Scientist: Which target is this, and how does the starting nanobody sit on it?

Colleague: The target is a DUF2007 domain-containing protein from Nitriliruptor sp., possibly one domain of it.

Target sequence: MLEQPEREQQRVVVIASDQAQADLLVAALQASGIPAAATITTVRLGHEWVQGHAVSVTATDEGLALALLRDLGAPPPPSTDDDPTRR

Starting nanobody: EVQLQESGGGLVQAGGSLRLSCAASGSTLSIYDSGWYRQAPGKQREVVAVIGTDGDIKYVDSVKGRFTISRDNAKNTVYLQMNSLKPEDTAVYYCNVNRIGKGYTIEWGKGTLVTVSS

This is the structural model for those sequences.
């Protein structure tokens, strides 16, 4: 288990629309050896408040988690890197 | 690596007031969306109030008119003023910050207990 959680930033790898989907994605990540958790969150996107179930992993695991989730068909989380138009 | 510490929780009678503080270190709060959430025993964590970097504020309906979120950038602190407290407000209150940049990060405080007795 990690003894140094304060040094590993949590990264959101997907925002699920409901708890059941979030639980399935967490289970899939955990089955691949990636510790993951889900929590409700409310975020500011394009002048709207969006509520969802954020699934997060450590920064160390982010790349592997995103690759696994893409293979499962999950959309990527919001990011400035995914919006070339600049808001 | 922003770190958050809540304070101001405690025991209060119904109808009373408390002010929660969330002090940030390691980064400035001005670049984050900030919020207060709460979790009662046996329940999922729920949003209470959020304030965006643009200053827009949203409350859950059950606290509107009773709770006020604010941010003091000079003190690097987010506040939750809680008035007209009810027993159903009893929960551990958590602050968090969110930032969408090269990725999406969430950081949570450790929580402060608020108990409202009838």
């Amino acid at each position: 288990m990690l003894e140094q959680p304060e040094r590993e930033q949590q990264r959101v790898v997907v925002i699920a629309s409901d708890q059941a989907q979030a639980d399935l994605l967490v289970a899939a990540l955990q089955a691949s050896g990636i510790p993951a958790a889900a929590t409700i969150t409310t975020v500011r996107l394009g002048h709207e408040w969006v509520q969802g179930h954020a699934v997060s992993v450590t920064a160390t695991d982010e790349g592997l988690a995103l690759a696994l989730l893409r293979d499962l068909g999950a959309p990527p989380p919001p990011s400035t890197d995914d919006d070339p138009t600049r808001r | 690596e922003v770190q958050l510490q809540e304070s101001g929780g405690g025991l209060v009678q119904a109808g009373g007031s408390l002010r929660l503080s969330c002090a940030a270190s390691g980064s400035t709060l001005s670049i984050y969306d900030s919020g207060w959430y709460r979790q009662a025993p046996g329940k999922q964590r729920e949003v209470v109030a959020v304030i965006g970097t643009d200053g827009d504020i949203k409350y859950v309906d059950s606290v509107k008119g009773r709770f006020t979120i604010s941010r003091d950038n000079a003190k690097n602190t987010v506040y939750l003023q809680m008035n007209s407290l009810k027993p159903e407000d009893t929960a551990v209150y958590y602050c968090n910050v969110n930032r969408i940049g090269k990725g999406y990060t969430i950081e949570w405080g450790k929580g402060t207990l608020v108990t409202v007795s009838s």

Residues are numbered sequentially along each chain. The structures are computer models, and every gain, loss or neutral result here is likewise a computed estimate, not a measurement.

In the starting model, the binder's CDR2 supplies acids: D54 and D56 form salt bridges with the target's R44, while V50 and K58 pack on its W49. In CDR3, Y104 pairs backbone to backbone with the target's V12 and packs on V12, I15 and V43. I100 lies against L45, P78 and S79. Framework residues Y37, Q44 and W108 reach the target's T41, T42, Q19 and T39.

Scientist: The first step is K58Y, in CDR2. What does the lysine do beforehand?

Colleague: K58 packs on the target's W49. The replacement brings a predicted gain, so K58Y is carried forward into the parent sequence. Y58 still packs on W49, and nearby the binder's D33 now does too. An aromatic ring probably suits a tryptophan better than a flexible charged chain.

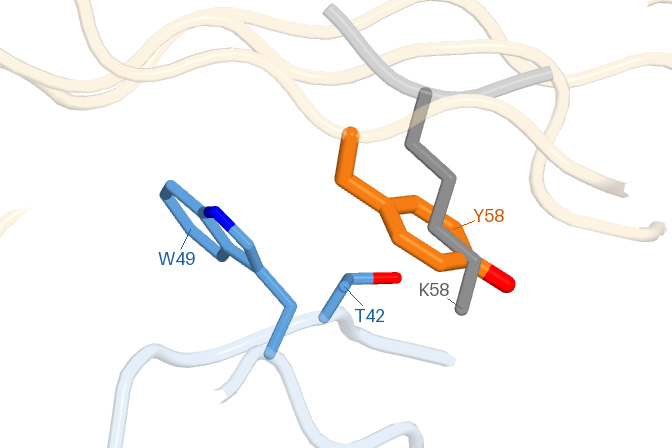
K58Y with the target's T42 and W49; the old side chain is gray, the new one orange and the target's residues blue. Here and below, any dashes link polar atoms that lie close in one sampled model; some don't hold up in repeat predictions, and the text doesn't count them.

Scientist: What about G52F, also in CDR2? That glycine has only slight contact with the target's W49.

Colleague: Predicted binding is much weaker, and the parent sequence stands. F52 does pack on W49, but the binder's D33 and V50 lose their packing there, and D56 trades its hydrogen bond to W49 for packing. The bulky ring may be displacing its neighbours.

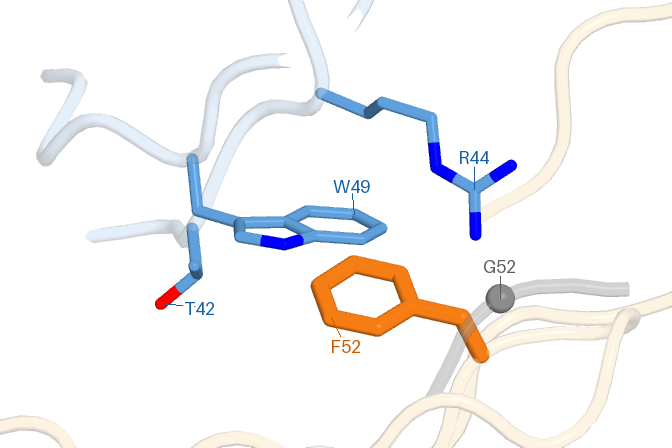
G52F beside the target's T42, R44 and W49.

Scientist: Now four replacements together: D33W in CDR1, D56E and I57W in CDR2, and N98L in CDR3.

Colleague: Beforehand, D33 packs on the target's W49 and forms a salt bridge with R86. D56 bridges to R44, packs on it and hydrogen-bonds to W49. I57 grazes W49, and N98 lies close to T41 and T42. The set is predicted to be severely damaging and is dropped. The model settles on no reliable placement, so new contacts can't be read. D33W removes a negative charge that faces R86, which may contribute, but the four can't be separated.

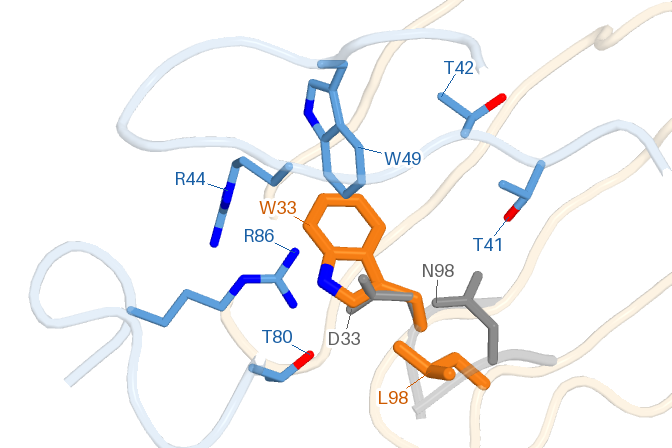
D33W and N98L laid onto the earlier design's pose, with target residues including T41, W49 and R86.

Scientist: The next step combines G52V with three CDR3 replacements: G101K, K102E and G103L.

Colleague: All four original residues make only light contact: G52 with the target's W49, G101 with S79, T80 and D81, K102 with D81, and G103 with R11. The result is a large predicted loss, so the parent sequence is unchanged. Again the modelled pose is unreliable. K102E places a negative charge near the target's acidic D81, a plausible source of repulsion, though no single replacement can be blamed.

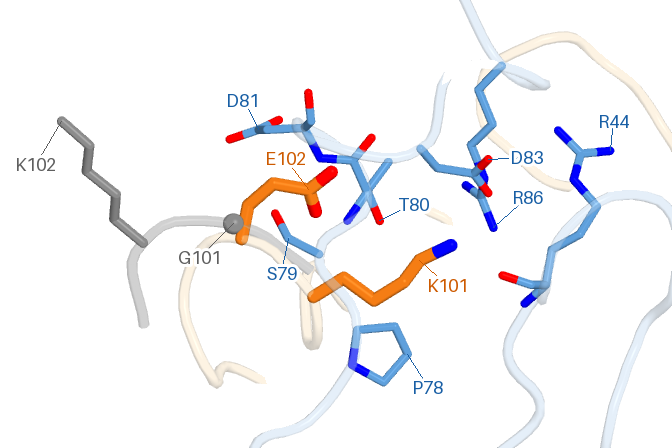
G101K and K102E laid onto the earlier design's pose, near target residues including S79, T80 and D81.

Scientist: And I100T with T105Q, both in CDR3?

Colleague: I100 packs on the target's P78, S79 and T80, and its backbone hydrogen-bonds to T80. T105 has no lasting contact. The pair is predicted to bind worse and isn't kept. T100 now packs on P84 instead, and Q105 only grazes Q9 and R11. Threonine is smaller and more polar than isoleucine, which may explain the lost packing, but this step doesn't isolate it.

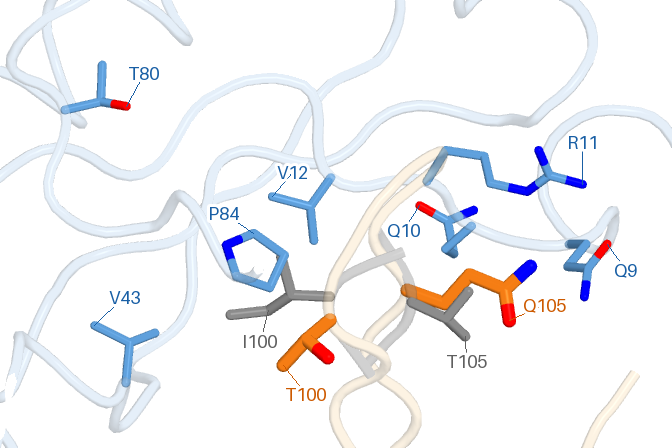
I100T and T105Q, with target residues including Q9, R11, T80 and P84.

Scientist: Suppose Y58 becomes isoleucine while T105 becomes lysine: Y58I and T105K.

Colleague: Y58 is packing on the target's W49, and T105 is still without a steady partner. Predicted binding is far weaker, and neither replacement is retained. The model gives no dependable new contacts. Isoleucine lacks the aromatic ring that faced W49, a likely but unproven part of the loss.

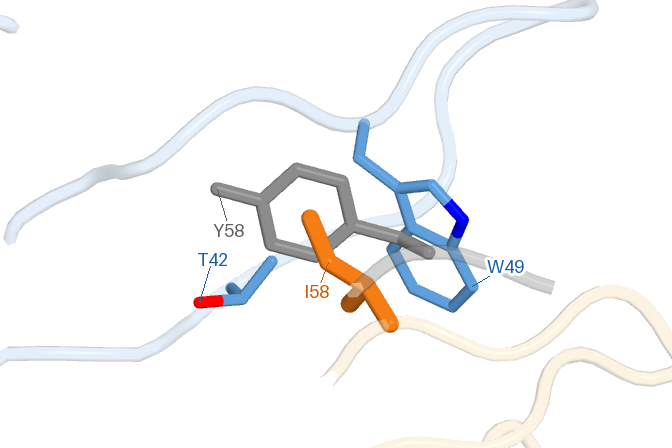
Y58I beside the target's T42 and W49.

Scientist: Then G52R and Y58F in CDR2, with Y104R and I106T in CDR3.

Colleague: G52 brushes the target's W49 and Y58 packs on it. Y104 pairs with V12 through the backbone and packs on V12, I15 and V43; I106 packs on V12. Together the replacements are predicted to be highly damaging, so the parent sequence stays. No trustworthy pose emerges. Y104R would put a positive charge against a nonpolar patch, which is one probable problem among four changes.

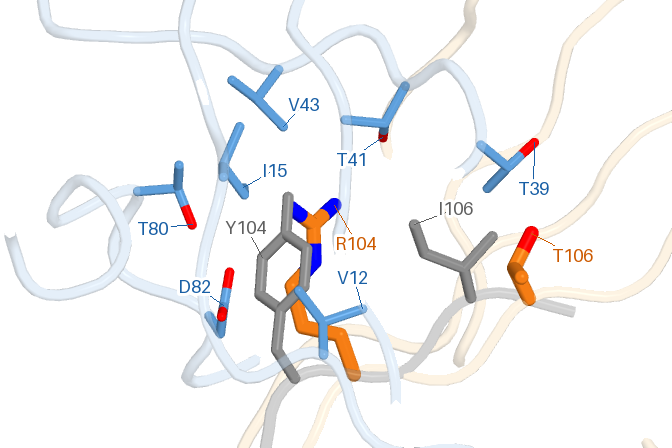
Y104R and I106T, with target residues including V12, I15 and V43.

Scientist: What happens with I57V, I100F, G101D and K102E?

Colleague: Of the originals, I100 has the firmest hold: packing on the target's P78, S79 and T80, plus a backbone hydrogen bond to T80. I57 touches W49 lightly, G101 grazes S79, T80 and D81, and K102 grazes D81. The outcome is a predicted loss, and the set is discarded. F100 and D101 now merely skim R87, E102 has no lasting contact, and V57 stays lightly against W49. Two added acids near the target's D81 may be unfavorable, but the effects remain tangled.

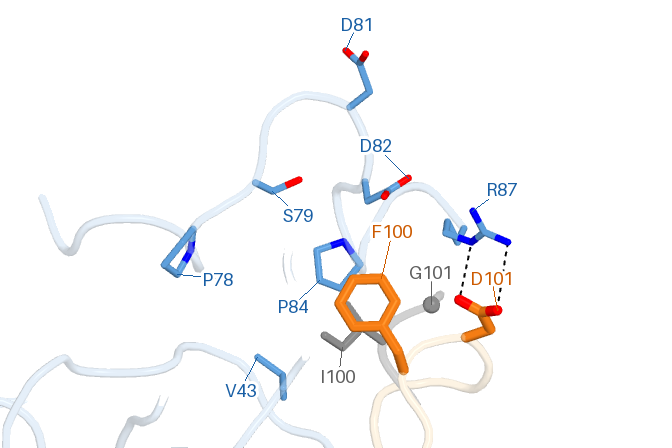
I100F and G101D, with target residues including P78, S79, D81 and R87.

Scientist: The following step takes G52I and D54E in CDR2, plus Y104W and T105Q in CDR3.

Colleague: G52 barely meets the target's W49, D54 forms a salt bridge with R44, Y104 covers V12, I15 and V43, and T105 has no stable contact. This combination is predicted to be advantageous, and all four replacements join the parent sequence. I52 packs on R44, W49 and R86. E54 shifts its salt bridge to R86 and hydrogen-bonds to the backbone of R87. W104 keeps Y104's contacts and adds P78, while Q105 packs on Q9. Longer or larger side chains probably extend the contact, but credit can't be divided among them.

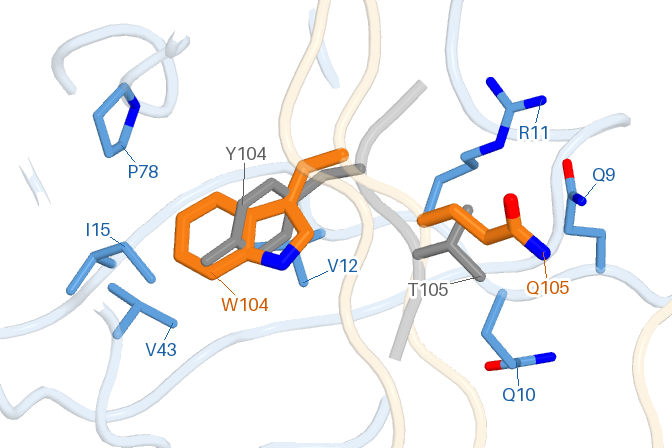
Y104W and T105Q, with target residues including Q9, V12, V43 and P78.

Scientist: Does the parent sequence accept I52T and W104S?

Colleague: I52 is packing on the target's R44, W49 and R86; W104 is packing on V12, I15, V43 and P78 and pairing with V12's backbone. A large predicted loss follows, and both originals remain. T52 keeps only W49. S104 preserves the backbone pairing but packs on V12 alone. Both new side chains are smaller, so lost nonpolar coverage is a reasonable explanation.

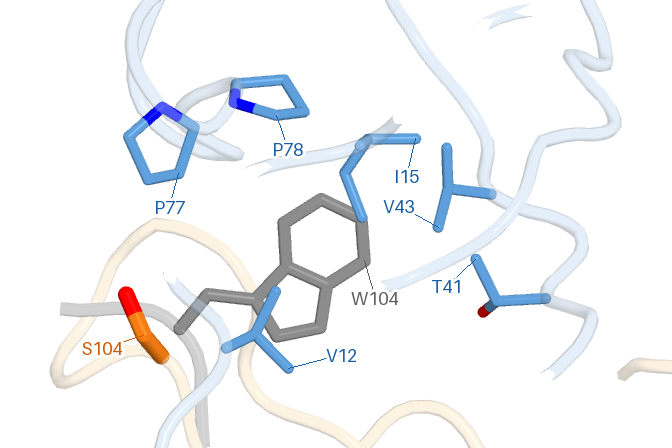
W104S, with target residues including V12, I15, V43 and P78.

Scientist: W104E changes just that CDR3 tryptophan, which still covers the target's V12, I15, V43 and P78. How does it do?

Colleague: It is predicted to bind far worse, so W104 stays. E104 loses the V12 backbone pairing and that packing, and only skims Q9 and R11. The whole pose shifts, too. A charged side chain is presumably a poor match for this mostly nonpolar patch.

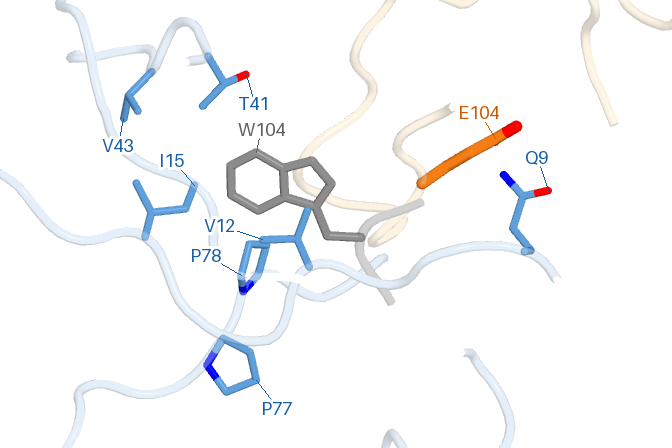
W104E, with target residues including Q9, V12, V43 and P78.

Scientist: How about Y58I with N96Q, G101P and K102L in CDR3?

Colleague: Y58 packs on the target's T42 and W49, and N96 lies near T41. The backbones of G101 and K102 hydrogen-bond to S79 and D81. Predicted binding drops sharply, and the parent sequence holds. No new contact can be trusted. Proline at 101 may disturb the local backbone, but the step doesn't test it separately.

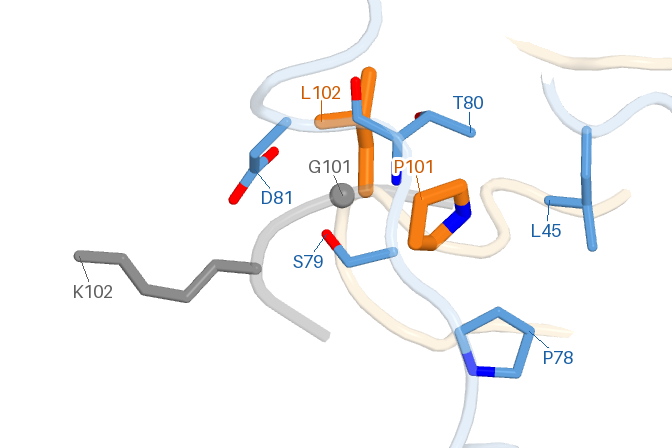
G101P and K102L laid onto the earlier design's pose, near target residues including S79 and D81.

Scientist: Now D56E in CDR2 together with G101S in CDR3.

Colleague: D56 packs on the target's R44 and forms a salt bridge with it, while G101's backbone hydrogen-bonds to S79. There is a predicted gain, and both replacements are carried forward. E56 keeps the salt bridge and now packs on W49; S101 hydrogen-bonds to D81. Glutamate's extra length may let it serve both R44 and W49, although the two replacements share the credit.

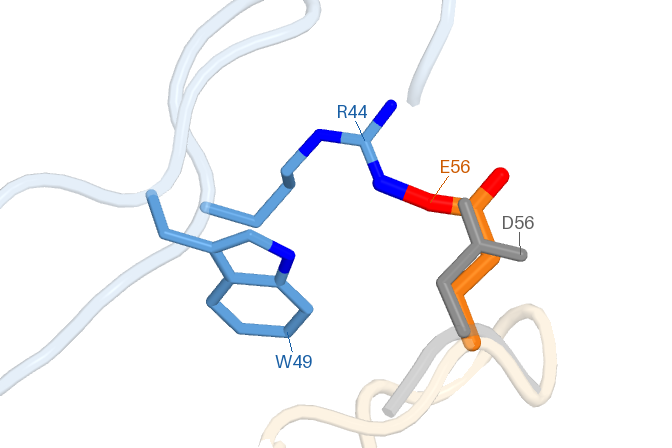
D56E beside the target's R44 and W49.

Scientist: W104Y swaps one aromatic for another. W104 is still packing on the target's V12, I15, V43 and P78.

Colleague: Even so, the predicted loss is large, and W104 is kept. Y104 retains the backbone pairing with V12 and packs on V12, I15 and P78, but not V43. Elsewhere, E56 loses its salt bridge with R44, and S101 and K102 lose their hydrogen bonds to D81. Tyrosine's smaller ring probably fills the patch less well.

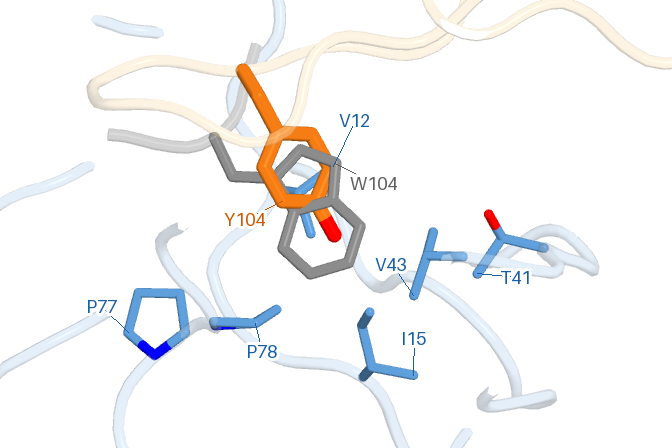
W104Y, with target residues including V12, I15, V43 and P78.

Scientist: Next come E56S and Y58F in CDR2, with I100L and I106L in CDR3.

Colleague: E56 bridges to the target's R44 and packs on W49; Y58 packs on T42 and W49. I100 packs on V43, S79 and T80 and makes backbone hydrogen bonds to S79 and T80. I106 pairs with Q10's backbone and packs on Q10 and V12. The group is predicted to be very damaging, and none of it is adopted. With no reliable pose, the contacts don't show which change matters most. E56S does remove the charge that pairs with R44, a likely contributor.

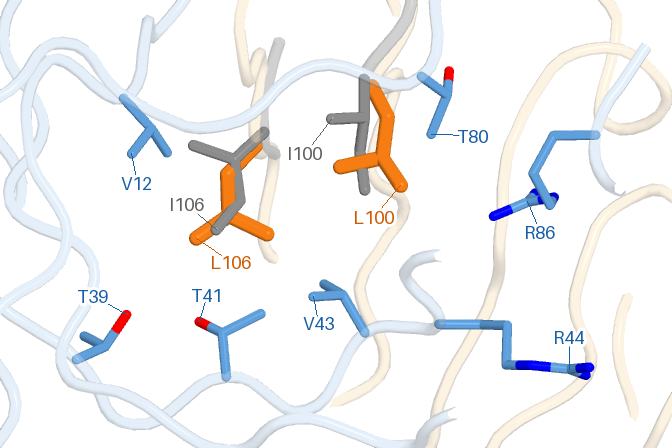
I100L and I106L laid onto the earlier design's pose, with target residues including V12, V43 and T80.

Scientist: What of E56D, Y58E, N98S and W104Y?

Colleague: E56 holds the target's R44 and W49, Y58 packs on T42 and W49, N98 lightly touches T41 and V43, and W104 covers V12, I15, V43 and P78. Predicted binding is much weaker; the parent sequence is retained. The model offers no dependable arrangement. W104Y alone already gives a large predicted loss, so it may account for much of this one.

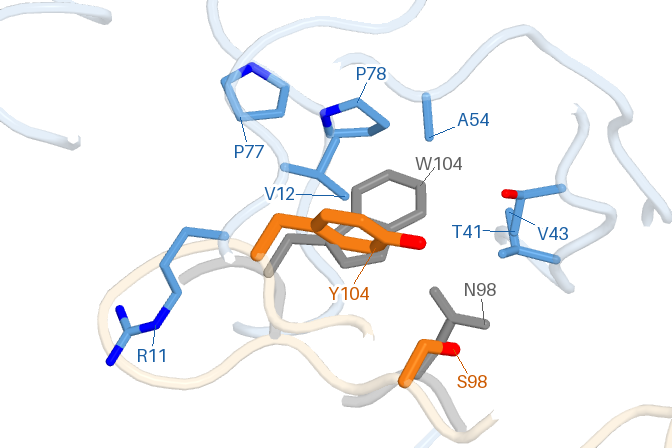
W104Y and N98S laid onto the earlier design's pose, with target residues including T41, V43 and P78.

Scientist: And I52L, E56D, K102R and W104L?

Colleague: I52 packs on the target's R44, W49 and R86, E56 bridges to R44 and packs on W49, K102's backbone hydrogen-bonds to D81, and W104 fills the V12, I15, V43 and P78 patch. The set is predicted to bind far worse and goes no further. Its pose is too uncertain to interpret. Leucine at 104 is smaller and has no aromatic ring, possibly costing coverage, but three other changes accompany it.

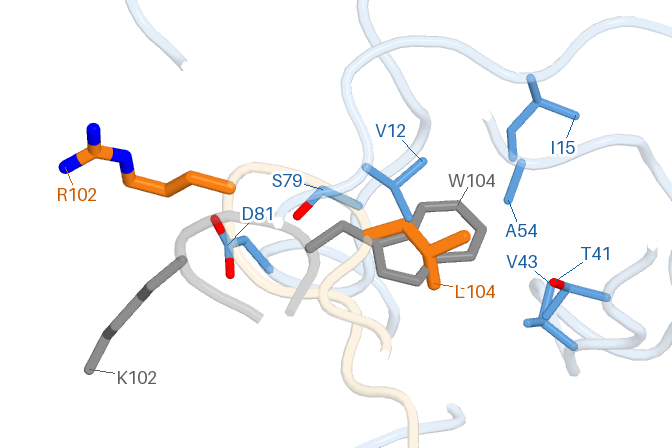
W104L and K102R laid onto the earlier design's pose, with target residues including V12, V43 and D81.

Scientist: I100T and W104Y come as a pair. I100 packs on the target's V43, S79 and T80, and W104 on V12, I15, V43 and P78.

Colleague: That pair brings a large predicted loss, leaving the parent sequence as it was. T100 contacts only T80, by packing and hydrogen bonds. Y104 still packs on V12, I15 and V43 and hydrogen-bonds to P78's backbone, but its own backbone pairing with V12 is gone. Both side chains are smaller than before, which may weaken the nonpolar contact.

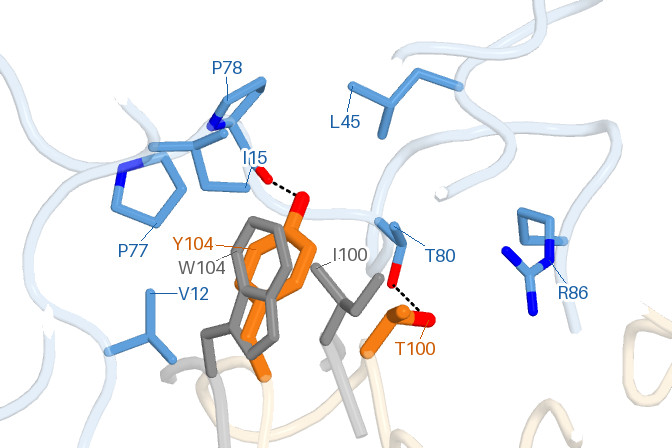
W104Y and I100T, with target residues including V12, I15, P78 and T80.

Scientist: What does I100T do by itself? The isoleucine packs on the target's V43, S79 and T80, with backbone hydrogen bonds to S79 and T80.

Colleague: On its own it is predicted to be strongly damaging, so I100 remains. T100 keeps the backbone pairing with T80 and adds a hydrogen bond to it, but loses V43 and S79. S101 also loses D81. The extra polar contact apparently doesn't repay the lost nonpolar packing.

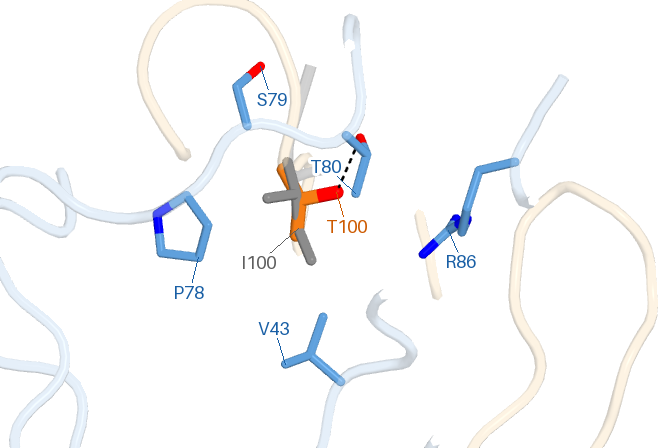
I100T, with target residues including V43, S79 and T80.

Scientist: Which design comes out best overall?

Colleague: The one carrying K58Y, G52I, D54E, Y104W, T105Q, D56E and G101S. It is predicted to bind far better than the starting design.

Final design: EVQLQESGGGLVQAGGSLRLSCAASGSTLSIYDSGWYRQAPGKQREVVAVIITEGEIYYVDSVKGRFTISRDNAKNTVYLQMNSLKPEDTAVYYCNVNRISKGWQIEWGKGTLVTVSS

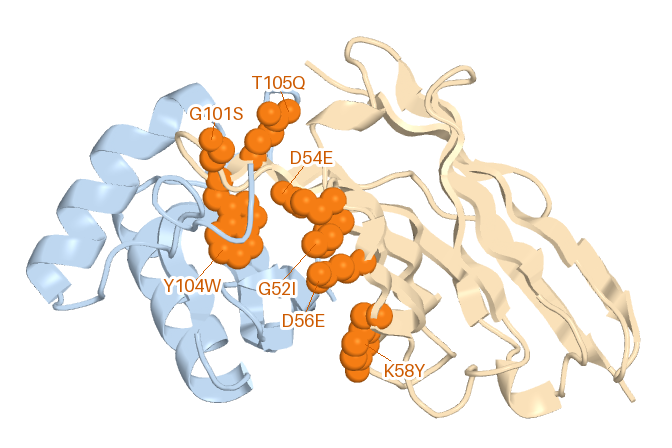
The whole final complex, with the target pale blue, the binder pale orange and the side chains that differ from the start as orange spheres.

Scientist: So what does this target want from a binder?

Colleague: The predictions favor three things.

First, a large aromatic at binder position 104, set against the target's V12, I15, V43 and P78. Tryptophan is the best supported: replacing it alone with tyrosine or glutamate brings a large predicted loss. Serine, leucine and arginine also fail there, though only in company. Nearby, position 100 favors isoleucine over threonine; phenylalanine and leucine remain unresolved because other changes came with them.

Second, CDR2 should cover the target's W49 and answer its arginines. Tyrosine at 58 is supported by a single replacement of lysine. Isoleucine, phenylalanine and glutamate there appear only in losing combinations. Acids at 54 and 56 pair with R86 and R44, and glutamate at both belongs to the best design, but its advantage over aspartate is never isolated. Isoleucine at 52 also arrives in a group, whereas phenylalanine replacing the original glycine is damaging alone.

Third, the CDR3 edges should keep their polar contacts: S101 with D81, and Q105 with Q9. Both replacements arrive with others, so their individual value is uncertain.

What to avoid is charge or lost bulk at 104, threonine at 100, and bulk at 52 that displaces its neighbours. Acids at 101 or 102, close to the target's D81, also look risky, but they are tested only in groups.